# Fitting a Minibinder to the Terminase Small Subunit

The surface covered on the terminase small subunit was largely helical, with aliphatic and aromatic side chains set among polar and charged ones. Against it lay a two-helix minibinder of 65 residues. All structures and outcomes came from computation, not from experiment.

Target sequence: MTNIKSQDPISMEDLQDYFRFVVHKDVKDEKHAKKIKRISRRVITMSDATMLYKALDQYQENLIGLLMETISVQESVLRKLGATDDMFKEAAEEYTKAVEETVKEQTEVQEKLEAAKEEMEGK

Starting binder: SRRLLEILNELERQLIEMAEFLRELYEEAKRRGDDDDAAIISQRMSSVKRKMKLVMKLMRRVARQ

Structure prediction before any mutation:
């Protein structure tokens, strides 16, 4: 299948616009949403893919660095307030258990929805 | 905090998607016999894997707080 617009090289402007959408998840209006949807269906070159990868990689490295700093500072403040290693360990275990319970509940809801959908379609 | 965990979860999802995409590109490069591309893609896959490990470690640290 051939689409003349999808065969043309993607502009740097459109590639950057798509990158900002992927990273920030912001859409200004319906016109912008339609543009992003059109861009998402474009055929890209390996050069375009490399540029997008490098931009995303740089963004992720920067974000990880900021998160590491923020988390370390917050941990240091908590230790100054009297938090112990045992308190951190116990909190982590509680979080893990809560996440596991949430995932189990979401799976059960999804299974019930699929069963109800099949019953309606079988009619 | 909950906000930090939300950011980390989103980042983890991005990394998983990148890993899946890179694996497809790697298999394609291998099918066409392009060992140079496959090596580059493999290096990128290793970088994504390293970032995934860091994110998982940070998520556990935030959960401890």
């Amino acid at each position: 299948m051939t689409n003349i617009k999808s065969q043309d090289p993607i502009s740097m402007e459109d590639l950057q616009d798509y990158f900002r959408f992927v990273v920030h998840k912001d859409v200004k209006d319906e016109k912008h949403a339609k543009k992003i949807k059109r861009i998402s269906r474009r055929v890209i070159t390996m050069s375009d893919a490399t540029m997008l990868y490098k931009a995303l990689d740089q963004y992720q490295e920067n974000l990880i660095g900021l998160l590491m700093e923020t988390i370390s500072v917050q941990e240091s403040v908590l230790r100054k307030l009297g938090a112990t290693d045992d308190m951190f360990k116990e909190a982590a275990e509680e979080y893990t258990k809560a996440v596991e319970e949430t995932v189990k509940e979401q799976t059960e809801v999804q299974e019930k929805l699929e069963a109800a959908k099949e019953e309606m379609e079988g009619k | 905090s909950r906000r930090l965990l939300e950011i980390l979860n989103e980042l983890e999802r991005q990394l998983i998607e990148m890993a899946e995409f890179l694996r497809e590109l790697y298999e394609e490069a291998k099918r066409r016999g392009d060992d140079d591309d496959a090596a580059i893609i493999s290096q990128r896959m290793s970088s994504v894997k390293r970032k995934m490990k860091l994110v998982m470690k940070l998520m556990r640290r935030v959960a401890r707080q």

Each round made several swaps in the binder's parent sequence, meaning the best design up to that point.

## Round 1

With tyrosine in place of Arg44, phenylalanine in place of Leu58 and lysine in place of Arg61, the predicted hold was far looser than the parent's. These second-helix positions had met the target at Tyr53, at Met68 and Ile71, and at Ile71, Ser72 and Glu75, respectively. The variant could not be placed reliably, leaving the cause unclear.

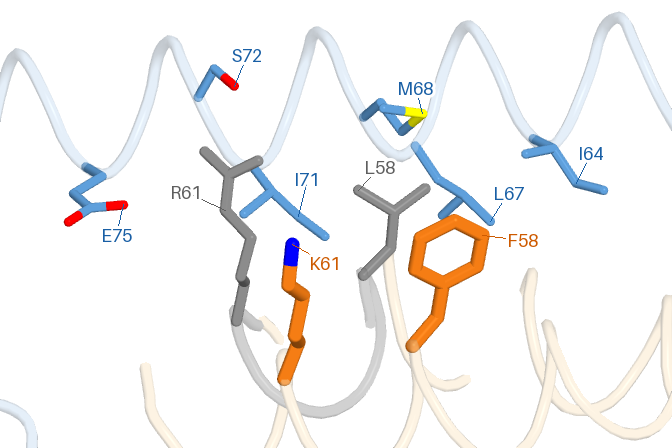
Phe58 and Lys61 (orange) replace leucine and arginine (gray) near target Met68, Ile71 and Glu75 (blue). The close-ups each come from a single predicted structure, whose polar contacts are dashed; some don't hold up in repeat predictions, and the text doesn't count them.

## Round 2

The binder bearing glutamine in place of Arg44, methionine in place of Leu58 and lysine in place of Arg61 was predicted to engage less tightly. Gln44 still met target Tyr53, and Met58 added target Ile64 and Leu67. Lys61 kept the salt bridge to target Glu75 but lost the hydrogen bond to Ser72, perhaps for want of arginine's broad guanidinium group.

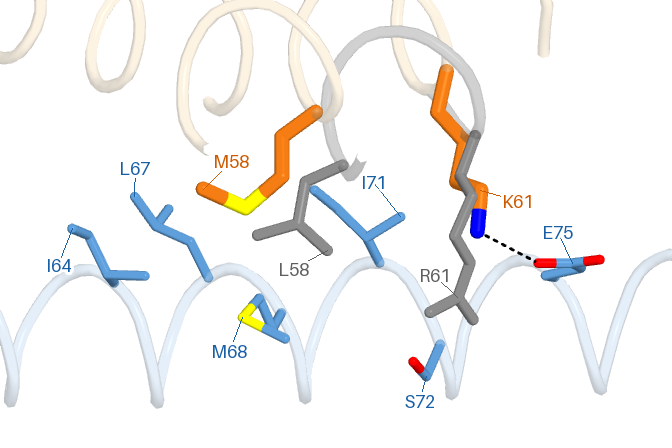
Met58 and Lys61 appear with target Ile64, Leu67, Ser72 and Glu75.

## Round 3

A mutant with tyrosine in place of both Leu4 and Ser47, and methionine in place of Val48, was expected to bind far less avidly. Leu4, on the first helix, had rested against target Thr70, while the other two grazed target Tyr53. Larger side chains may have crowded the interface, but no dependable model emerged.

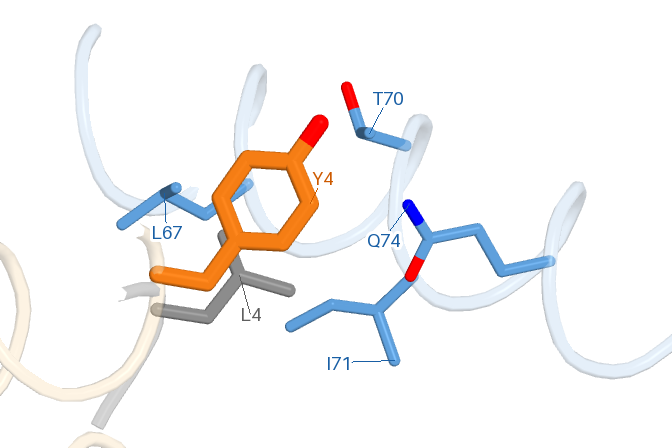
Tyrosine replaces Leu4 near target Thr70 and Ile71.

## Round 4

Valine in place of Leu4, with isoleucine in place of both Leu15 and Val62, gave much weaker predicted binding. The original residues had touched target Thr70, Gln60 (lightly) and Ile71, respectively. All three swaps preserved hydrophobicity, and without a trustworthy complex the loss went unexplained.

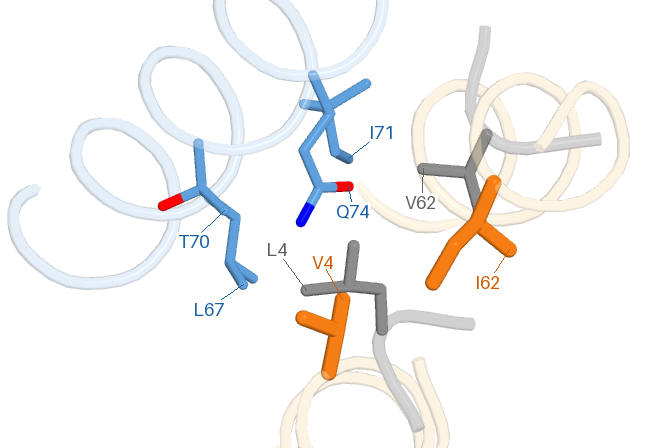
Val4 and Ile62 appear with target Leu67, Thr70 and Ile71.

## Round 5

Isoleucine in place of Leu5, threonine in place of Leu8 and valine in place of Arg61 were a predicted setback. Position 5 left target Tyr95, and Thr8 only brushed target Leu67. Val61 still met target Ile71 but could not bond to Ser72 or Glu75. New contacts farther along the first helix apparently did not compensate.

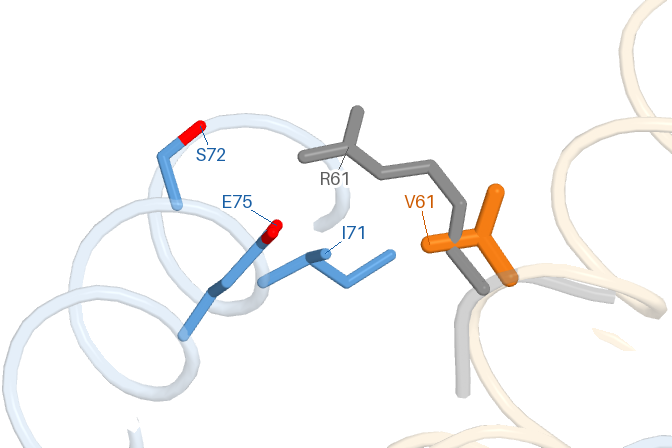
Valine replaces Arg61 near target Ile71, Ser72 and Glu75.

## Round 6

With glutamine in place of Leu5, glycine in place of Leu11 and phenylalanine in place of Lys51, the modelled hold was far looser. The leucines had covered target Tyr95 and the target's Gln60, Leu63 and Ile64, while Lys51 had paired with target Asp57. No reliable pose was found, but removing both nonpolar packing and a salt bridge was a plausible cause.

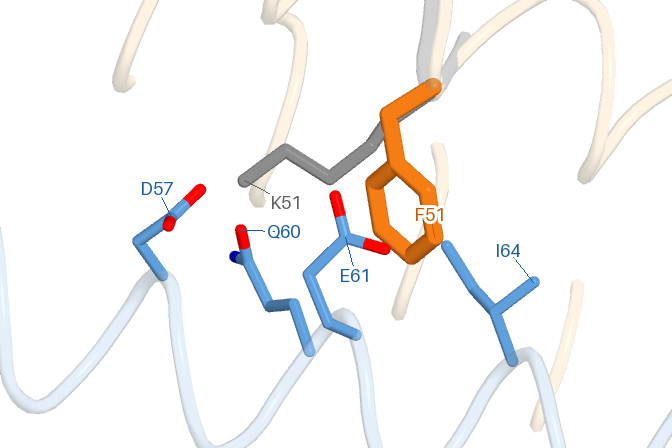
Phenylalanine replaces Lys51 near target Asp57 and Glu61, with the variant laid onto the earlier design's pose.

## Round 7

The binder bearing lysine in place of Met59 and leucine in place of Gln65 was predicted to engage more tightly, and it became the parent sequence. Neither residue at 59 made steady contact. At the C-terminus, Gln65 had hydrogen-bonded to the backbone of target Ile71 and touched Leu78 and Phe88, whereas Leu65 lay against target Glu75. These contacts did not explain the gain.

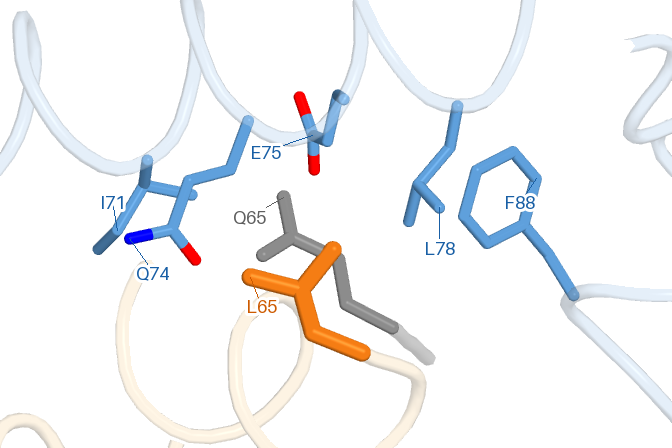
Leucine replaces Gln65 near target Glu75, Leu78 and Phe88.

## Round 8

A mutant with phenylalanine in place of Leu11 and alanine in place of Leu54 was expected to bind far less avidly. Leu11 had fitted against target Gln60, Leu63 and Ile64, and Leu54 had grazed that same isoleucine. With no convincing complex, the added bulk at one site could not be separated from the lost bulk at the other.

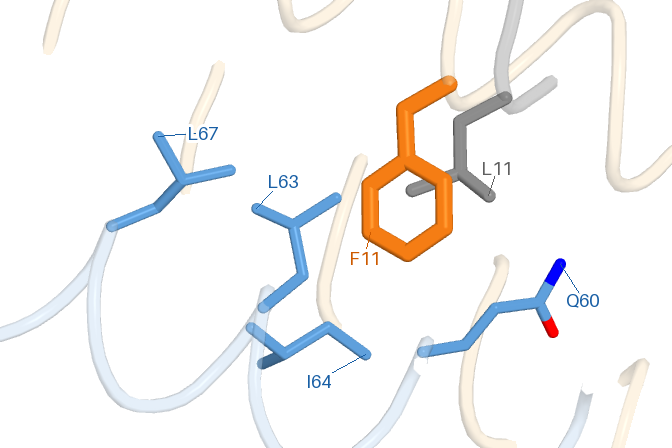
Phenylalanine replaces Leu11 near target Gln60, Leu63 and Ile64.

## Round 9

The variant with methionine in place of both Leu5 and Leu11, and tyrosine in place of Arg44, was predicted to bind about as well as the parent. Met5 and Tyr44 retained their partners, target Tyr95 and Tyr53. Met11 kept target Leu63 and Ile64 but left Gln60, so the swaps covered no new surface.

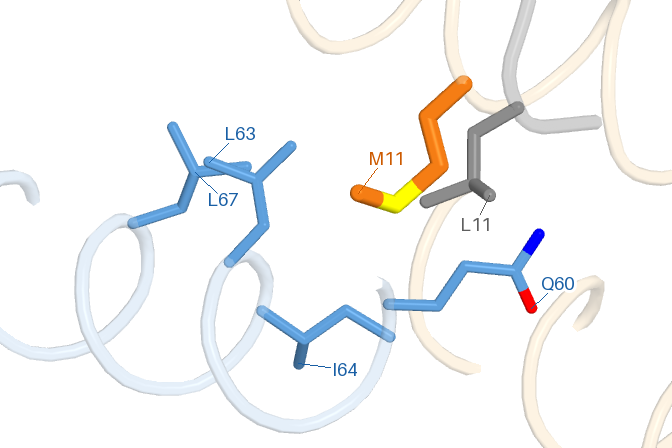
Methionine replaces Leu11 near target Gln60, Leu63 and Ile64.

## Round 10

Proline in place of Leu54 and methionine in place of Leu58 were a large predicted setback. The leucines had faced the target's Ile64, Met68 and Ile71. No pose could be trusted, but proline lacks a backbone amide hydrogen and may have disrupted the second helix.

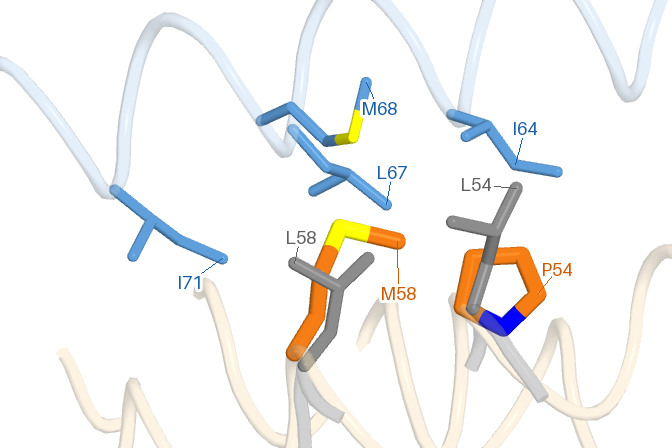
Pro54 and Met58 replace leucines near target Ile64, Met68 and Ile71.

## Round 11

With methionine in place of Leu4, isoleucine in place of Arg60 and alanine in place of Arg64, the predicted hold was firmer, and this variant became the parent sequence. Flexible Met4 reached beyond target Thr70 to Leu67 and Ile71. Ile60 settled against target Ala92 and Tyr95, where arginine had made no steady contact. Ala64 kept target Phe88 but gave up Ala92 and a salt bridge to Glu75. Wider nonpolar packing probably outweighed those losses.

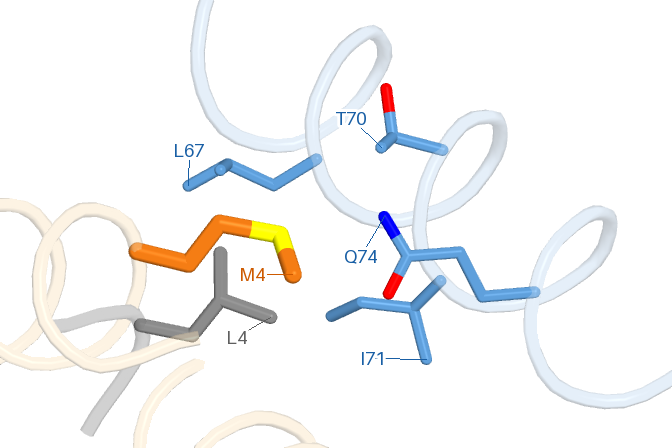
Methionine replaces Leu4 near target Leu67, Thr70 and Ile71.

## Round 12

The binder bearing phenylalanine in place of Leu11, arginine in place of Lys51 and threonine in place of Ile60 was predicted to engage about as tightly as the parent. Phe11 added target Tyr59 and Ile64, and Arg51 bridged to target Glu61 as well as Asp57. Thr60, however, lost target Tyr95, so gains and losses may have cancelled. Phenylalanine at 11 was evidently tolerable here, which argued against blaming it alone for round 8.

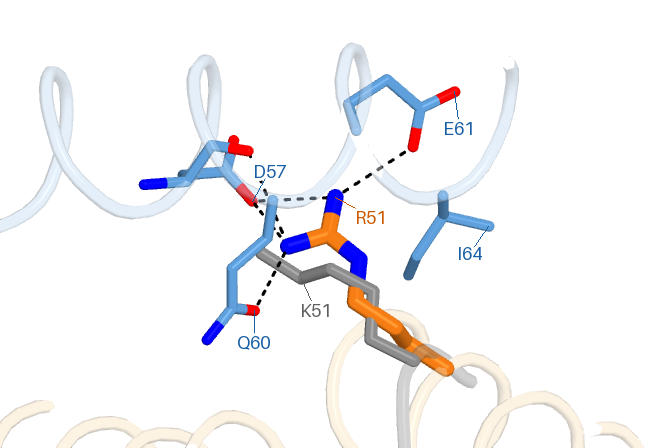
Arginine replaces Lys51 near target Asp57, Gln60 and Glu61.

## Round 13

A mutant with aspartate in place of Glu27, tyrosine in place of Arg44 and alanine in place of Met56 was expected to bind about as avidly as the parent. Positions 27 and 56 stayed clear of the target. Tyr44 added target Thr50 to its packing on Tyr53, without evident benefit.

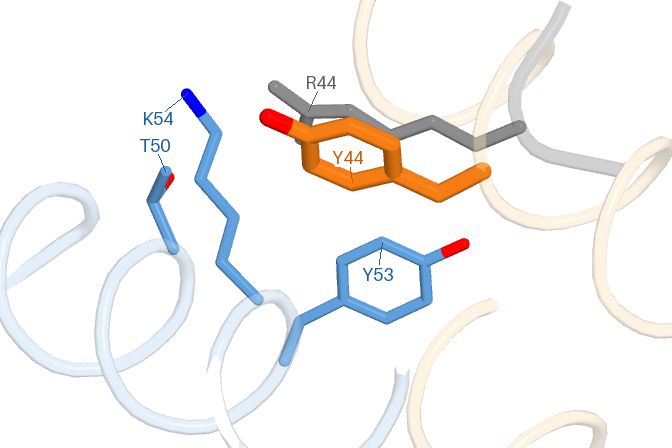
Tyrosine replaces Arg44 near target Thr50 and Tyr53.

## Round 14

Methionine in place of both Leu5 and Leu11, with tyrosine in place of Arg44, tightened predicted binding and supplied the next parent sequence. Met5 packed on target Tyr95, which leucine had by then only skimmed. Met11 regained target Ile64 and made a backbone hydrogen bond to Gln60, while Tyr44 hydrogen-bonded to target Thr50. The same swaps had been neutral in round 9. They may have helped here by restoring packing that had loosened in round 11.

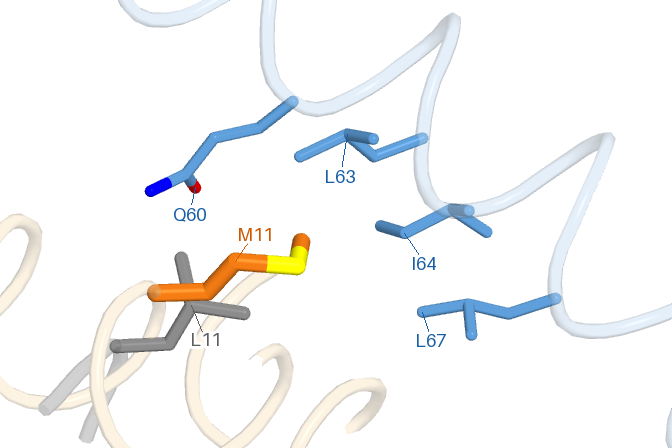
Methionine replaces Leu11 beside target Gln60, Leu63 and Ile64.

## Round 15

Arginine in place of both Glu10 and Lys49, with isoleucine in place of Val48, was a predicted wash. Arg10 only brushed target His24, position 49 remained out of contact, and Ile48 met target Tyr53 as valine had.

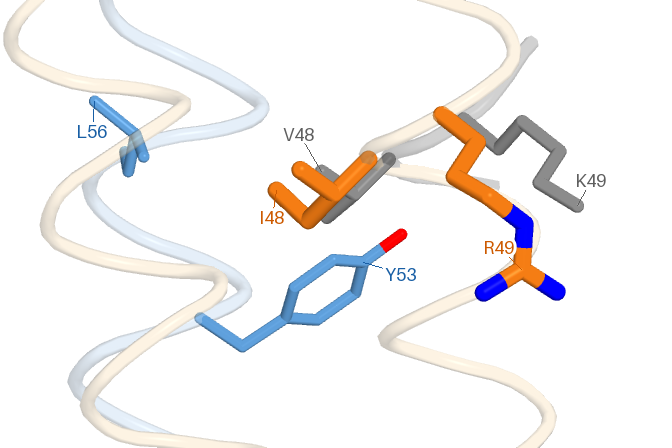
Ile48 and Arg49 replace valine and lysine, shown with target Tyr53 and Leu56.

## Round 16

With only arginine in place of Glu10 and isoleucine in place of Val48, the modelled hold was neither firmer nor looser. Arg10 found no steady partner, and Ile48 again lay on target Tyr53. Comparison with round 15 suggested that the swap at 49 had mattered little.

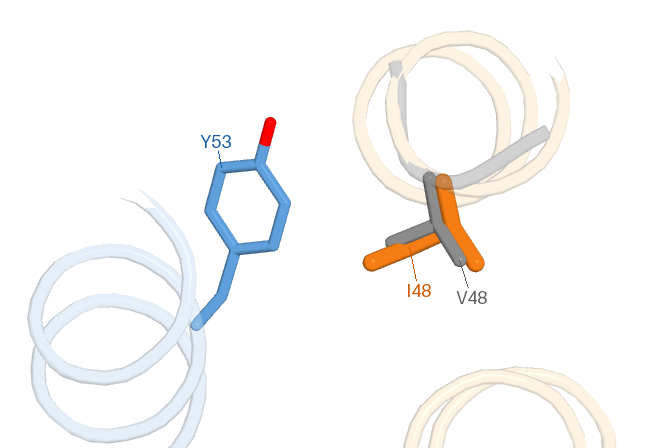
Isoleucine replaces Val48 beside target Tyr53.

## Round 17

The binder bearing aspartate in place of Glu10, valine in place of Leu15 and lysine in place of Ser47 was predicted to engage about as tightly as the parent. Asp10 made no steady contact, Val15 drew back from target Gln60, and Lys47 lost serine's hydrogen bond to target Tyr53. New packing by binder Ile7 on target Leu63 and Leu67 may have compensated.

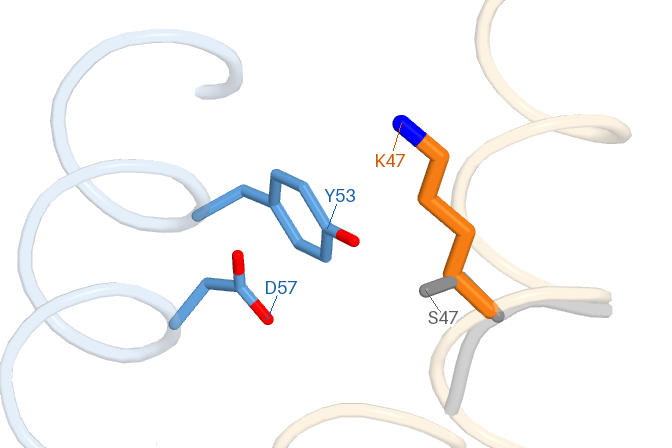
Lysine replaces Ser47 near target Tyr53 and Asp57.

## Round 18

A mutant with lysine in place of Glu24, alanine in place of Ile40 and phenylalanine in place of Leu58 was expected to bind less avidly. Position 24 stayed off the target, and Ala40 lost target Met46. Phe58 added target Leu67, but binder Gln14 and Met18 lost target Leu56 and Leu52, respectively. The ring may have shifted the fit, although the swap at 40 could also have been responsible.

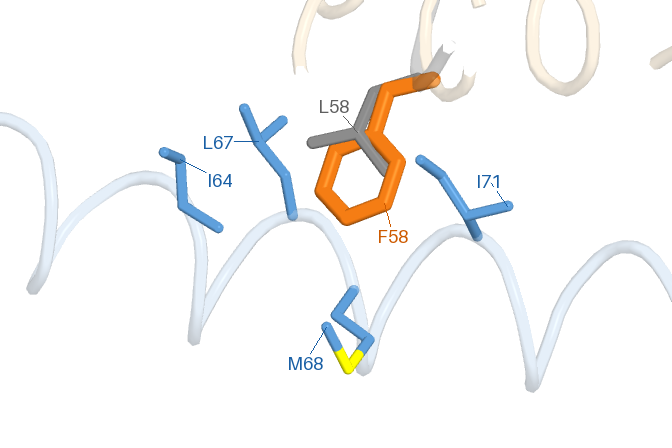
Phenylalanine replaces Leu58 near target Ile64, Leu67, Met68 and Ile71.

## Round 19

The variant with alanine in place of both Glu20 and Ile41, and isoleucine in place of Phe21, was predicted to bind about as well as the parent. Position 20 made no steady contact. Ile21 only grazed the patch that phenylalanine had covered (target Ile44, Ala49 and Leu52), and Ala41 nearly lost target Met46. This end of the interface seemed to tolerate some trimming.

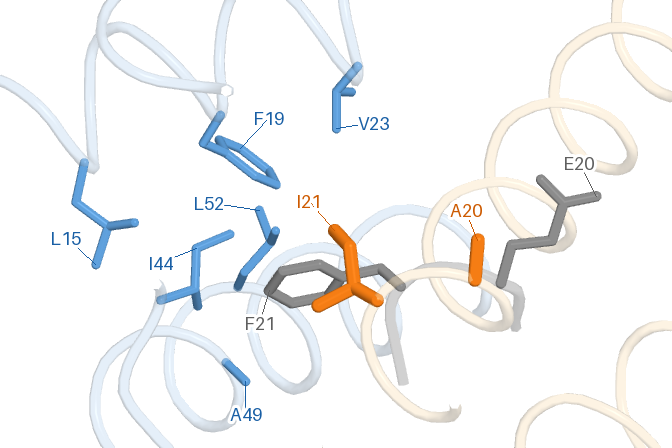
Ile21 and Ala20 replace phenylalanine and glutamate, shown with target Ile44, Ala49 and Leu52.

## What the target wanted

The best design came from round 14 and also carried the swaps of rounds 7 and 11. It was predicted to bind far better than the starting design, with a confidently modelled interface.

Final binder: SRRMMEILNEMERQLIEMAEFLRELYEEAKRRGDDDDAAIISQYMSSVKRKMKLVMKLKIRVAAL

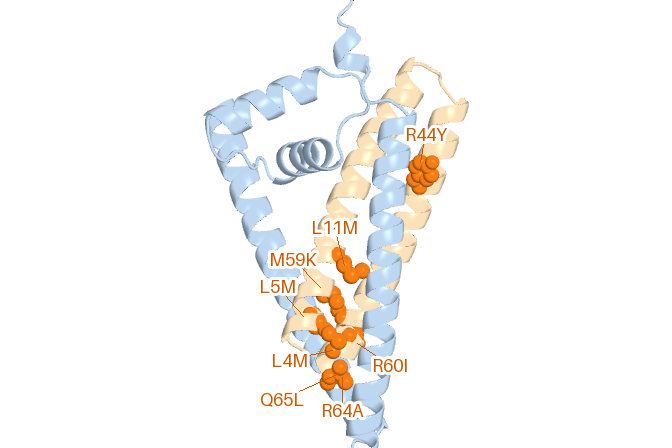
The final complex shows the target in pale blue, the binder in pale orange and the changed side chains as orange spheres.

The predictions favored nonpolar cover along the target's Leu63, Ile64, Leu67, Met68 and Ile71, supplied by flexible methionines at binder positions 4 and 11, leucines at 8, 54 and 58, and valine at 62. They also favored packing around target Tyr95, provided by binder Met5 and Ile60. Because swaps came in groups, these preferences remained inferences.

The favored polar contacts paired a positive side chain at binder position 51 with target Asp57 and Glu61, and arginine at 61 with target Glu75. Binder Tyr44 suited target Thr50 and Tyr53, though it accompanied a gain only alongside the methionines at 5 and 11.

The predictions weighed against proline within the second helix, glycine at 11, valine or tyrosine at 4, and removal of the charge at 51, each seen only with other swaps. Every variant that replaced Leu58 or Arg61 also fared worse, even when position 58 touched more of the target, so added contacts alone were a poor guide to predicted binding.